The target is the UPF0235 protein IVG45_04105, or possibly one domain of it. Its binding site brings together strands and loops from early in the chain and a helical stretch near the C terminus. The binder is a nanobody of 119 residues.

Target sequence: MAKVKKSKTKGAGKETSKGTAMDSFCGWEGEVLVLNILGTPSAKQDAIGKPKGHQLKVSVTAAPVGGKATDHMVRFLAKEFGVAAGDIEVVFGRFNVNKQLRIKSPKQLPAVISKELAQAG

Starting nanobody: QVQLVESGGGLVQPGGSLRLSCAASGRGFEKYFMNWVRQPPGKGLEWVSGINSNGSLTTYADSVEGRFTIIRDNDKKMVYLQMTSLKTEDTAVYYCARTKILSMRLEYEGQGTQVTVSS

Residues are numbered sequentially along each chain, not by an antibody scheme. Every structure and every effect on binding described here comes from computation, not experiment. Each step swaps binder residues in the working design, meaning the best design so far.

## Step 1: F33L+L102F

Binder Phe33 rests against target Trp28 and Leu117. Binder Leu102, in CDR3, nestles among target Thr20, Met22, Glu29 and Val34, and its backbone hydrogen-bonds to that of Trp28. With F33L+L102F, binding drops sharply, per the model. No reliable pose emerges, and either the ring removed or the ring added could be responsible. The starting nanobody remains the working design.

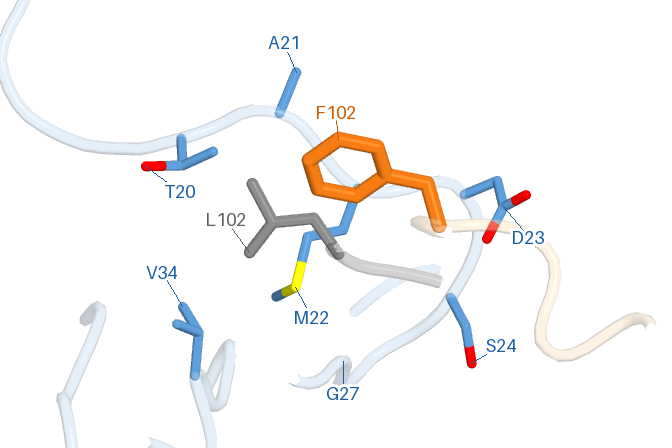
L102F is overlaid on the earlier pose, with the old side chain gray, the new one orange, and target residues including Thr20, Met22 and Val34 blue. Dashes in these pictures mark polar contacts in a single prediction; the discussion ignores those that don't recur across predictions.

## Step 2: L102G+M104F

Leu102 now changes along with binder Met104, which lies against target Cys26, Glu116 and Leu117. The variant is predicted to engage the target far less strongly than the working design, and is dropped. Its placement is uncertain. Glycine gives up leucine's hydrophobic contacts, a plausible cost, though the phenylalanine may also contribute.

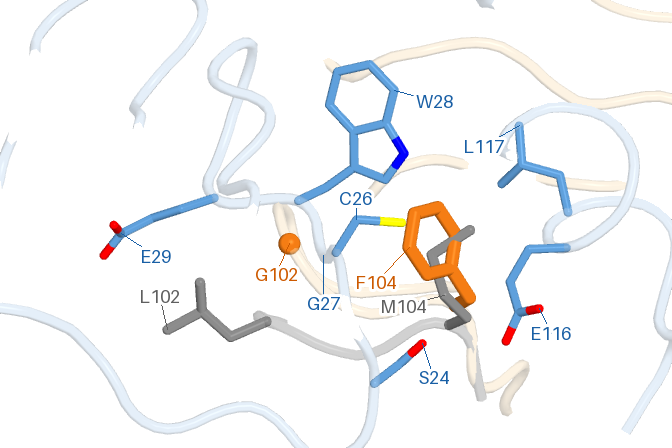
L102G+M104F is overlaid on the earlier pose near target Cys26, Trp28, Glu116 and Leu117.

## Step 3: L102Y+S103Y

Next to Leu102, binder Ser103 hydrogen-bonds to target Asp23. The binder bearing L102Y+S103Y is expected to engage the target much less tightly, so neither swap is kept. The model cannot place it with confidence. Adjacent aromatic rings may be too bulky for this stretch of CDR3.

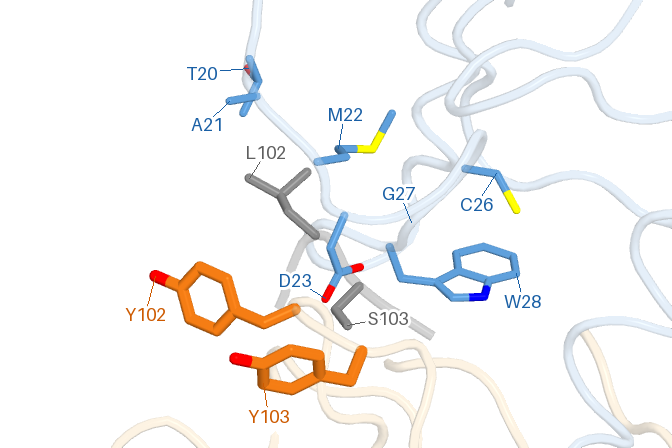
L102Y+S103Y appears on the earlier pose beside target Met22, Asp23 and Trp28.

## Step 4: L57V+S103D

Binder Leu57, in CDR2, touches target Trp28, Lys107 and Leu109, while binder Ser103 bonds to target Asp23. If L57V+S103D is introduced, predicted binding weakens greatly, and the pair is set aside. There is no dependable pose to inspect. Aspartate could repel Asp23, and the shorter valine could fall short of Trp28.

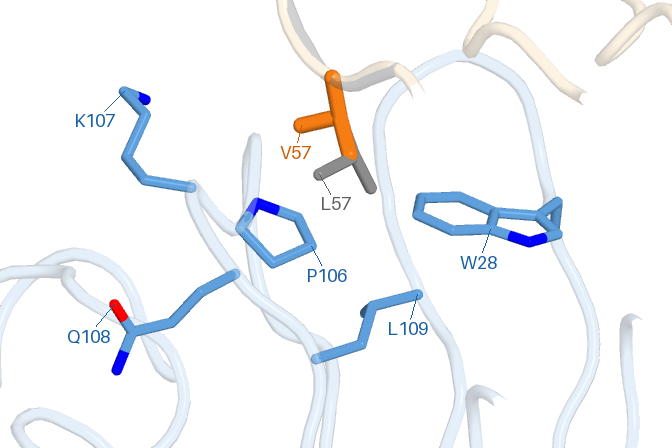
L57V appears on the earlier pose with target Trp28, Lys107 and Leu109.

## Step 5: L102G+M104L

These swaps replace Leu102, against target Met22 and Val34, and Met104, against the target helix. The computed verdict is greatly reduced binding, with no clear pose, and the working design stands. Gly102 has now fared badly with different partners, which casts suspicion on it without isolating it.

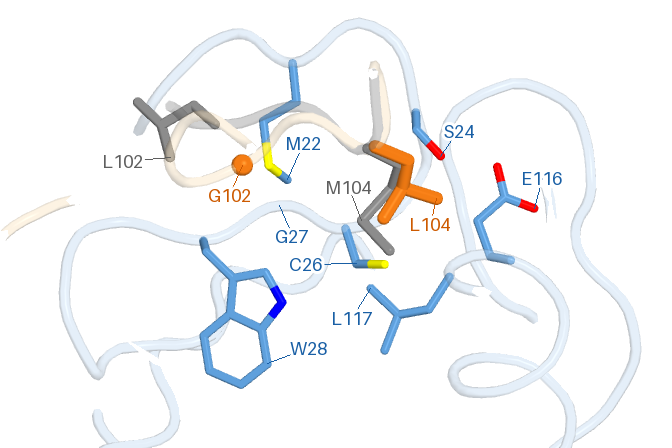
L102G+M104L is superimposed on the earlier pose near target Met22, Trp28 and Glu116.

## Step 6: F33Y

This swap adds only a hydroxyl to the binder ring that meets target Trp28 and Leu117. F33Y makes predicted binding much weaker and is discarded. The complex is unresolved, but the ring's tip may lack the room or the polar partner that a hydroxyl needs.

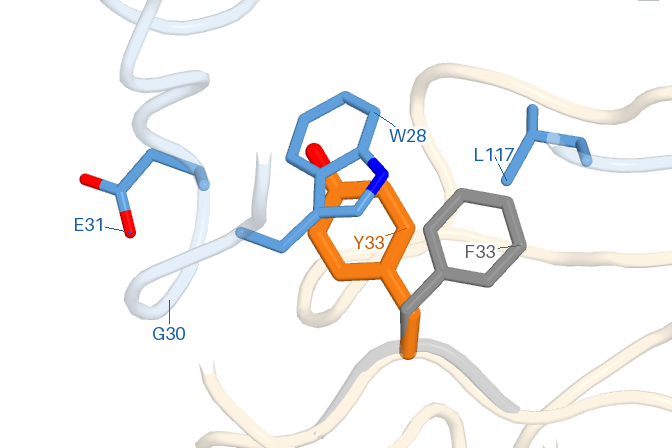
F33Y is superimposed on the earlier pose beside target Trp28 and Leu117.

## Step 7: Y108V

Binder Tyr108 only grazes Ala120 and Gly121 at the target's C terminus. With Y108V, binding falls steeply, per the model, and tyrosine stays. No trustworthy pose results, and such light contacts do not explain the loss. The ring might instead support the shape of CDR3.

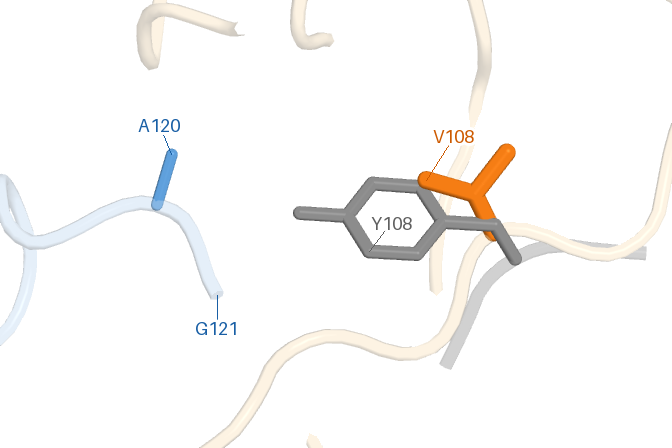
Y108V is set on the earlier pose next to target Ala120 and Gly121.

## Step 8: S103N

An amide replaces the binder hydroxyl that bonds to target Asp23. The S103N variant is predicted to engage the target far less strongly and is not retained. Its position is uncertain. Asparagine can also donate hydrogen bonds, so serine's size or geometry probably matters beyond its polarity.

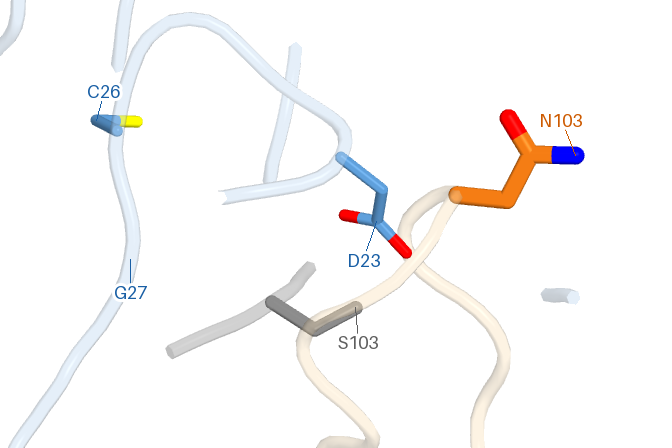
S103N is set on the earlier pose by target Asp23, Cys26 and Gly27.

## Step 9: S103L

The same serine, partner to target Asp23, becomes hydrophobic. The binder bearing S103L engages the target much less tightly in the model, and serine stays. No settled pose is found. Leucine cannot supply the side-chain hydrogen bond and, like asparagine, may be too large.

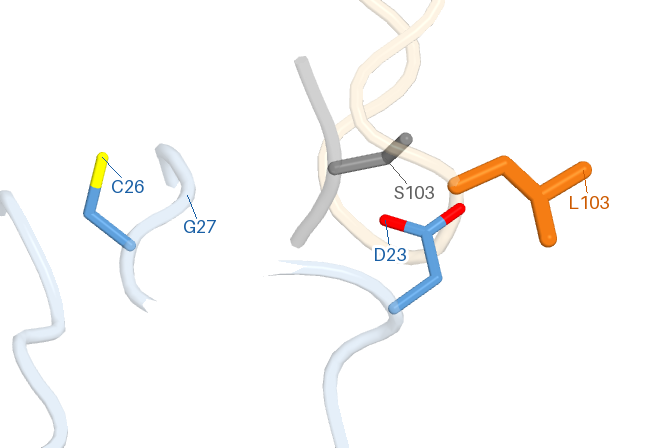
S103L is overlaid on the earlier pose by target Asp23, Cys26 and Gly27.

## Step 10: L102K

Binder Leu102 touches both the acidic Glu29 and the nonpolar Met22 and Val34 of the target. If L102K is introduced, binding is expected to weaken severely, so leucine is kept. The variant has no reliable pose. The cost of burying a charge probably outweighs any attraction to Glu29.

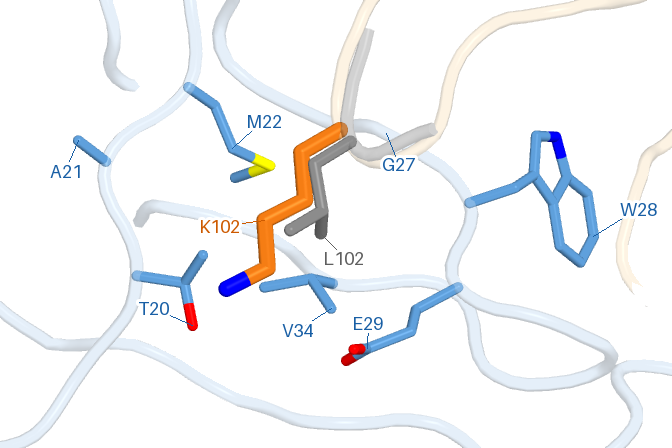
L102K appears on the earlier pose among target Met22, Glu29 and Val34.

## Step 11: T59M+M104A

Binder Thr59 just brushes target Leu109 and Leu117, while binder Met104 contacts target Cys26, Glu116 and Leu117. The computed verdict on T59M+M104A is improved binding, and this variant becomes the working design.

Met59 reaches target Ser114, Leu117 and Ala118, whereas Ala104 retains only Glu116. Elsewhere, binder Trp47 gains contact with target Gln119, binder Tyr108 hydrogen-bonds to the backbone of target Ala120, and binder Phe33 loses touch with Leu117. Moving bulk from position 104 to 59 may let the target's helix and tail settle better, although this step alone cannot divide the credit.

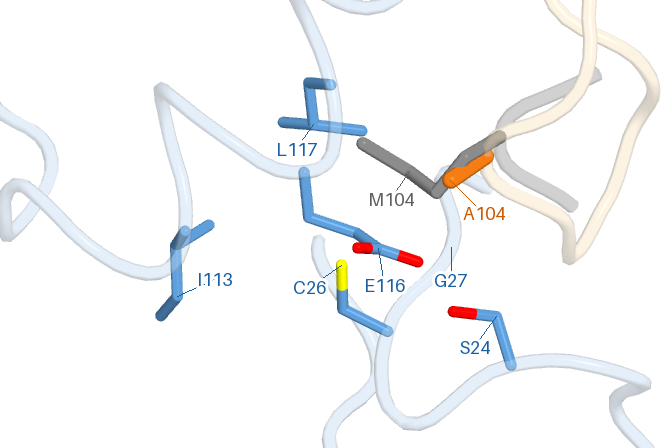
M104A is shown with target Cys26, Glu116 and Leu117.

## Step 12: A104M

Binder Ala104, against target Glu116, reverts to methionine while Met59 remains. A104M makes predicted binding much weaker, with no dependable pose, and alanine stays. This isolates the value of Ala104 when Met59 is present. Since the starting design accommodates Met104, the methionines together may crowd the target helix.

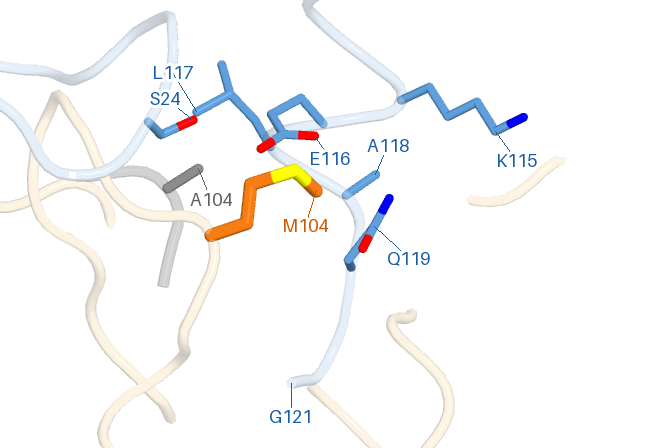
A104M is superimposed on the earlier pose near target Ser24, Glu116 and Leu117.

## Step 13: L102H+A104F

Rings replace binder Leu102, beside target Met22 and Val34, and binder Ala104, beside target Glu116. With L102H+A104F, binding drops heavily, per the model, and the pair is discarded. The new contacts are uncertain. Histidine's polarity, phenylalanine's bulk or both could be at fault.

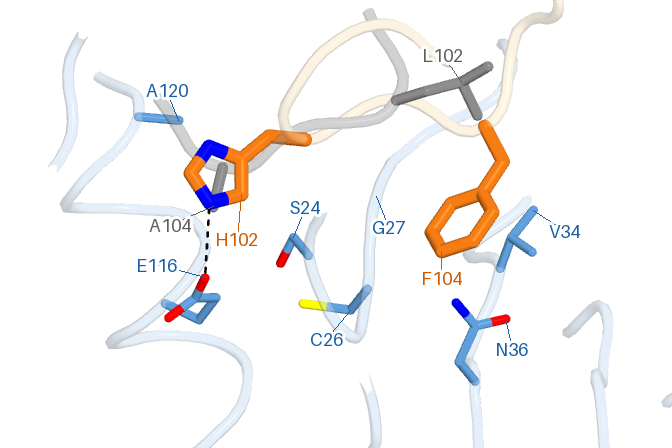
L102H+A104F is shown with target Cys26, Val34 and Glu116.

## Step 14: N54G

Binder Asn54, in CDR2, hydrogen-bonds to target Glu31. The N54G variant is predicted to engage the target more strongly, and the swap joins T59M+M104A in the working design. Gly54 bonds to Glu31 through its backbone, so the link survives without a side chain. Glycine permits backbone angles that strain other residues, which may help this turn fit against the target loop.

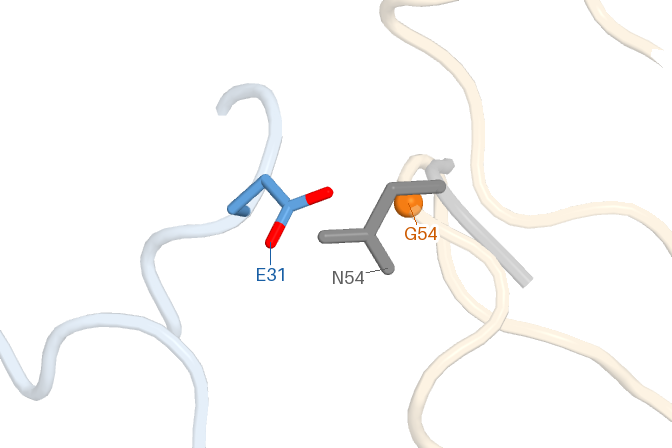
N54G is shown beside target Glu31.

## Step 15: S53K+S103Y

Binder Ser53 sits against target Gly30 and hydrogen-bonds to the backbone of Gly30 and Glu31, while binder Ser103 bonds to target Asp23. The binder bearing S53K+S103Y is expected to engage the target far less tightly and is set aside. It cannot be placed reliably. Either long side chain could disrupt the close approach that serine allows.

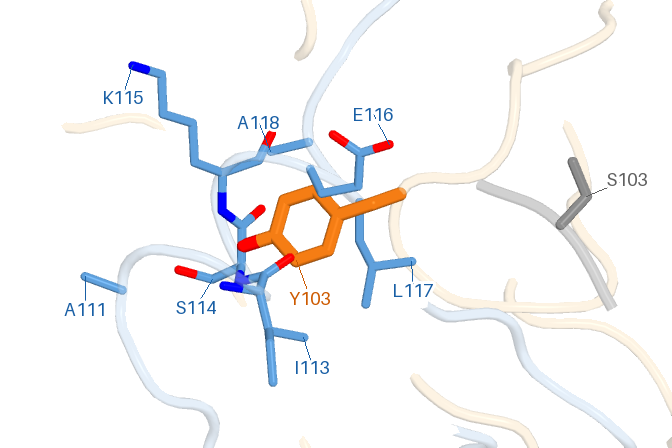
S103Y is overlaid on the earlier pose, with target Ser114, Glu116 and Leu117 among the residues drawn.

## Step 16: S103M+L106W

Ser103, the partner of target Asp23, changes together with binder Leu106, which leans on target Ala120. If S103M+L106W is introduced, modelled binding weakens greatly, and neither swap is kept. No clear pose emerges. Losing serine may be enough, judging from steps 8 and 9, so the tryptophan's own effect is unknown.

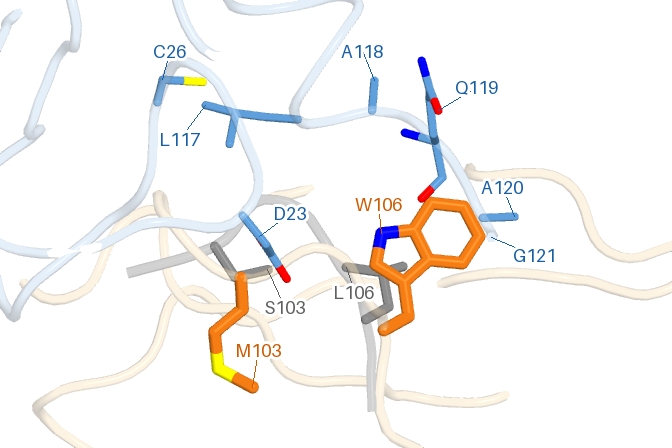
S103M+L106W appears on the earlier pose near target Asp23, Leu117 and Ala120.

## Step 17: K31T+A104R

Binder Lys31 pairs backbone to backbone with target Gly30, and binder Ala104 touches target Glu116. The computed verdict on K31T+A104R is greatly reduced binding, and the working design stands.

Arg104 forms a salt bridge with target Glu116, hydrogen-bonds to Gln119 and contacts Ser24. However, binder Thr31 only skims Gly30, and binder Tyr108 loses its bond to target Ala120. The new polar contacts apparently fail to repay the lost bonds to the target's backbone, though neither swap can be blamed alone.

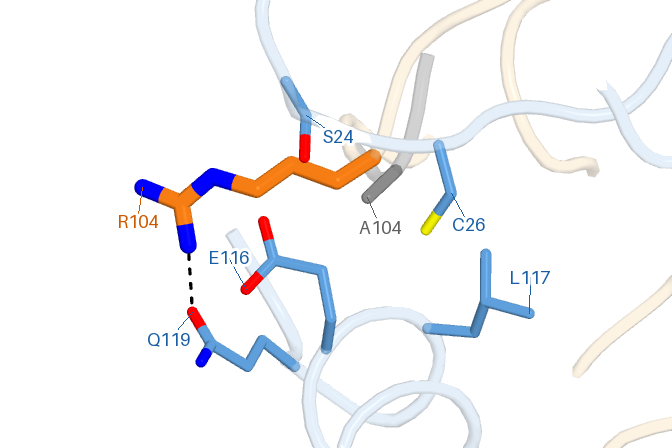
A104R is shown with target Ser24, Glu116 and Gln119.

## Step 18: F33Y+L57F

Binder Phe33 and Leu57 both lie against target Trp28, and Leu57 also meets target Leu109. F33Y+L57F makes predicted binding much weaker and is dropped. The pose is uncertain. F33Y is damaging by itself in step 6 and may account for this loss too, leaving L57F unjudged.

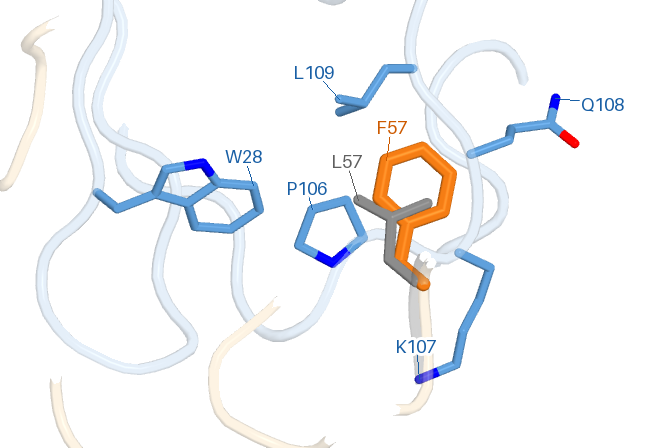
L57F is set on the earlier pose beside target Trp28, Lys107 and Leu109.

## What the target favors

The best design carries N54G+T59M+M104A. It is predicted to bind far better than the starting nanobody, and its interface is modelled with confidence.

Final nanobody: QVQLVESGGGLVQPGGSLRLSCAASGRGFEKYFMNWVRQPPGKGLEWVSGINSGGSLTMYADSVEGRFTIIRDNDKKMVYLQMTSLKTEDTAVYYCARTKILSARLEYEGQGTQVTVSS

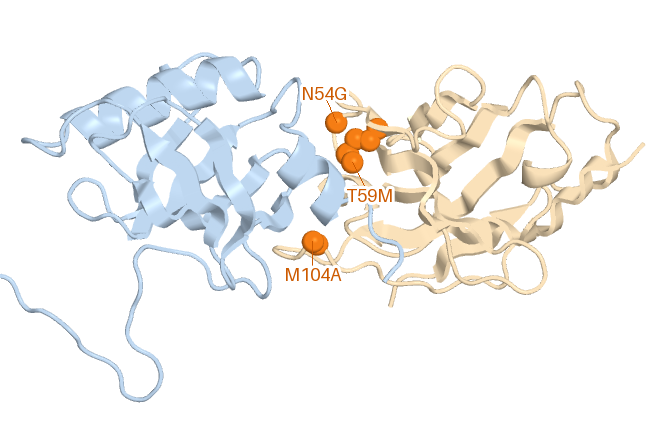
The final complex shows the target in pale blue and the binder in pale orange, with the swapped positions of N54G+T59M+M104A as orange spheres.

The predictions favor a closely fitted hydrophobic center around target Trp28. Binder Phe33 and Leu57 lie against that residue, while Leu102 bonds to its backbone and fills the space by target Met22 and Val34. Small binder residues supply polar links on either side: Ser103 to target Asp23, and Ser53 and Gly54 to the loop at Gly30 and Glu31, which the backbone of binder Lys31 also holds. In the final model, binder Arg105 forms a salt bridge with Asp23 as well, though no swap tests it.

Along the target's helix and tail, the favored arrangement is a small Ala104 against Glu116, combined with Met59 against Ser114. Binder Trp47, Leu106 and Tyr108 gather around target Ala120, and the tyrosine matters more than its faint starting contacts suggest.

Single swaps argue against a hydroxyl on binder Phe33, lysine at 102, larger residues at 103, valine at 108, and methionine at 104 alongside Met59. Swaps at 31, 53, 57 and 106 fare poorly only in pairs, so the predictions give weaker grounds for avoiding them.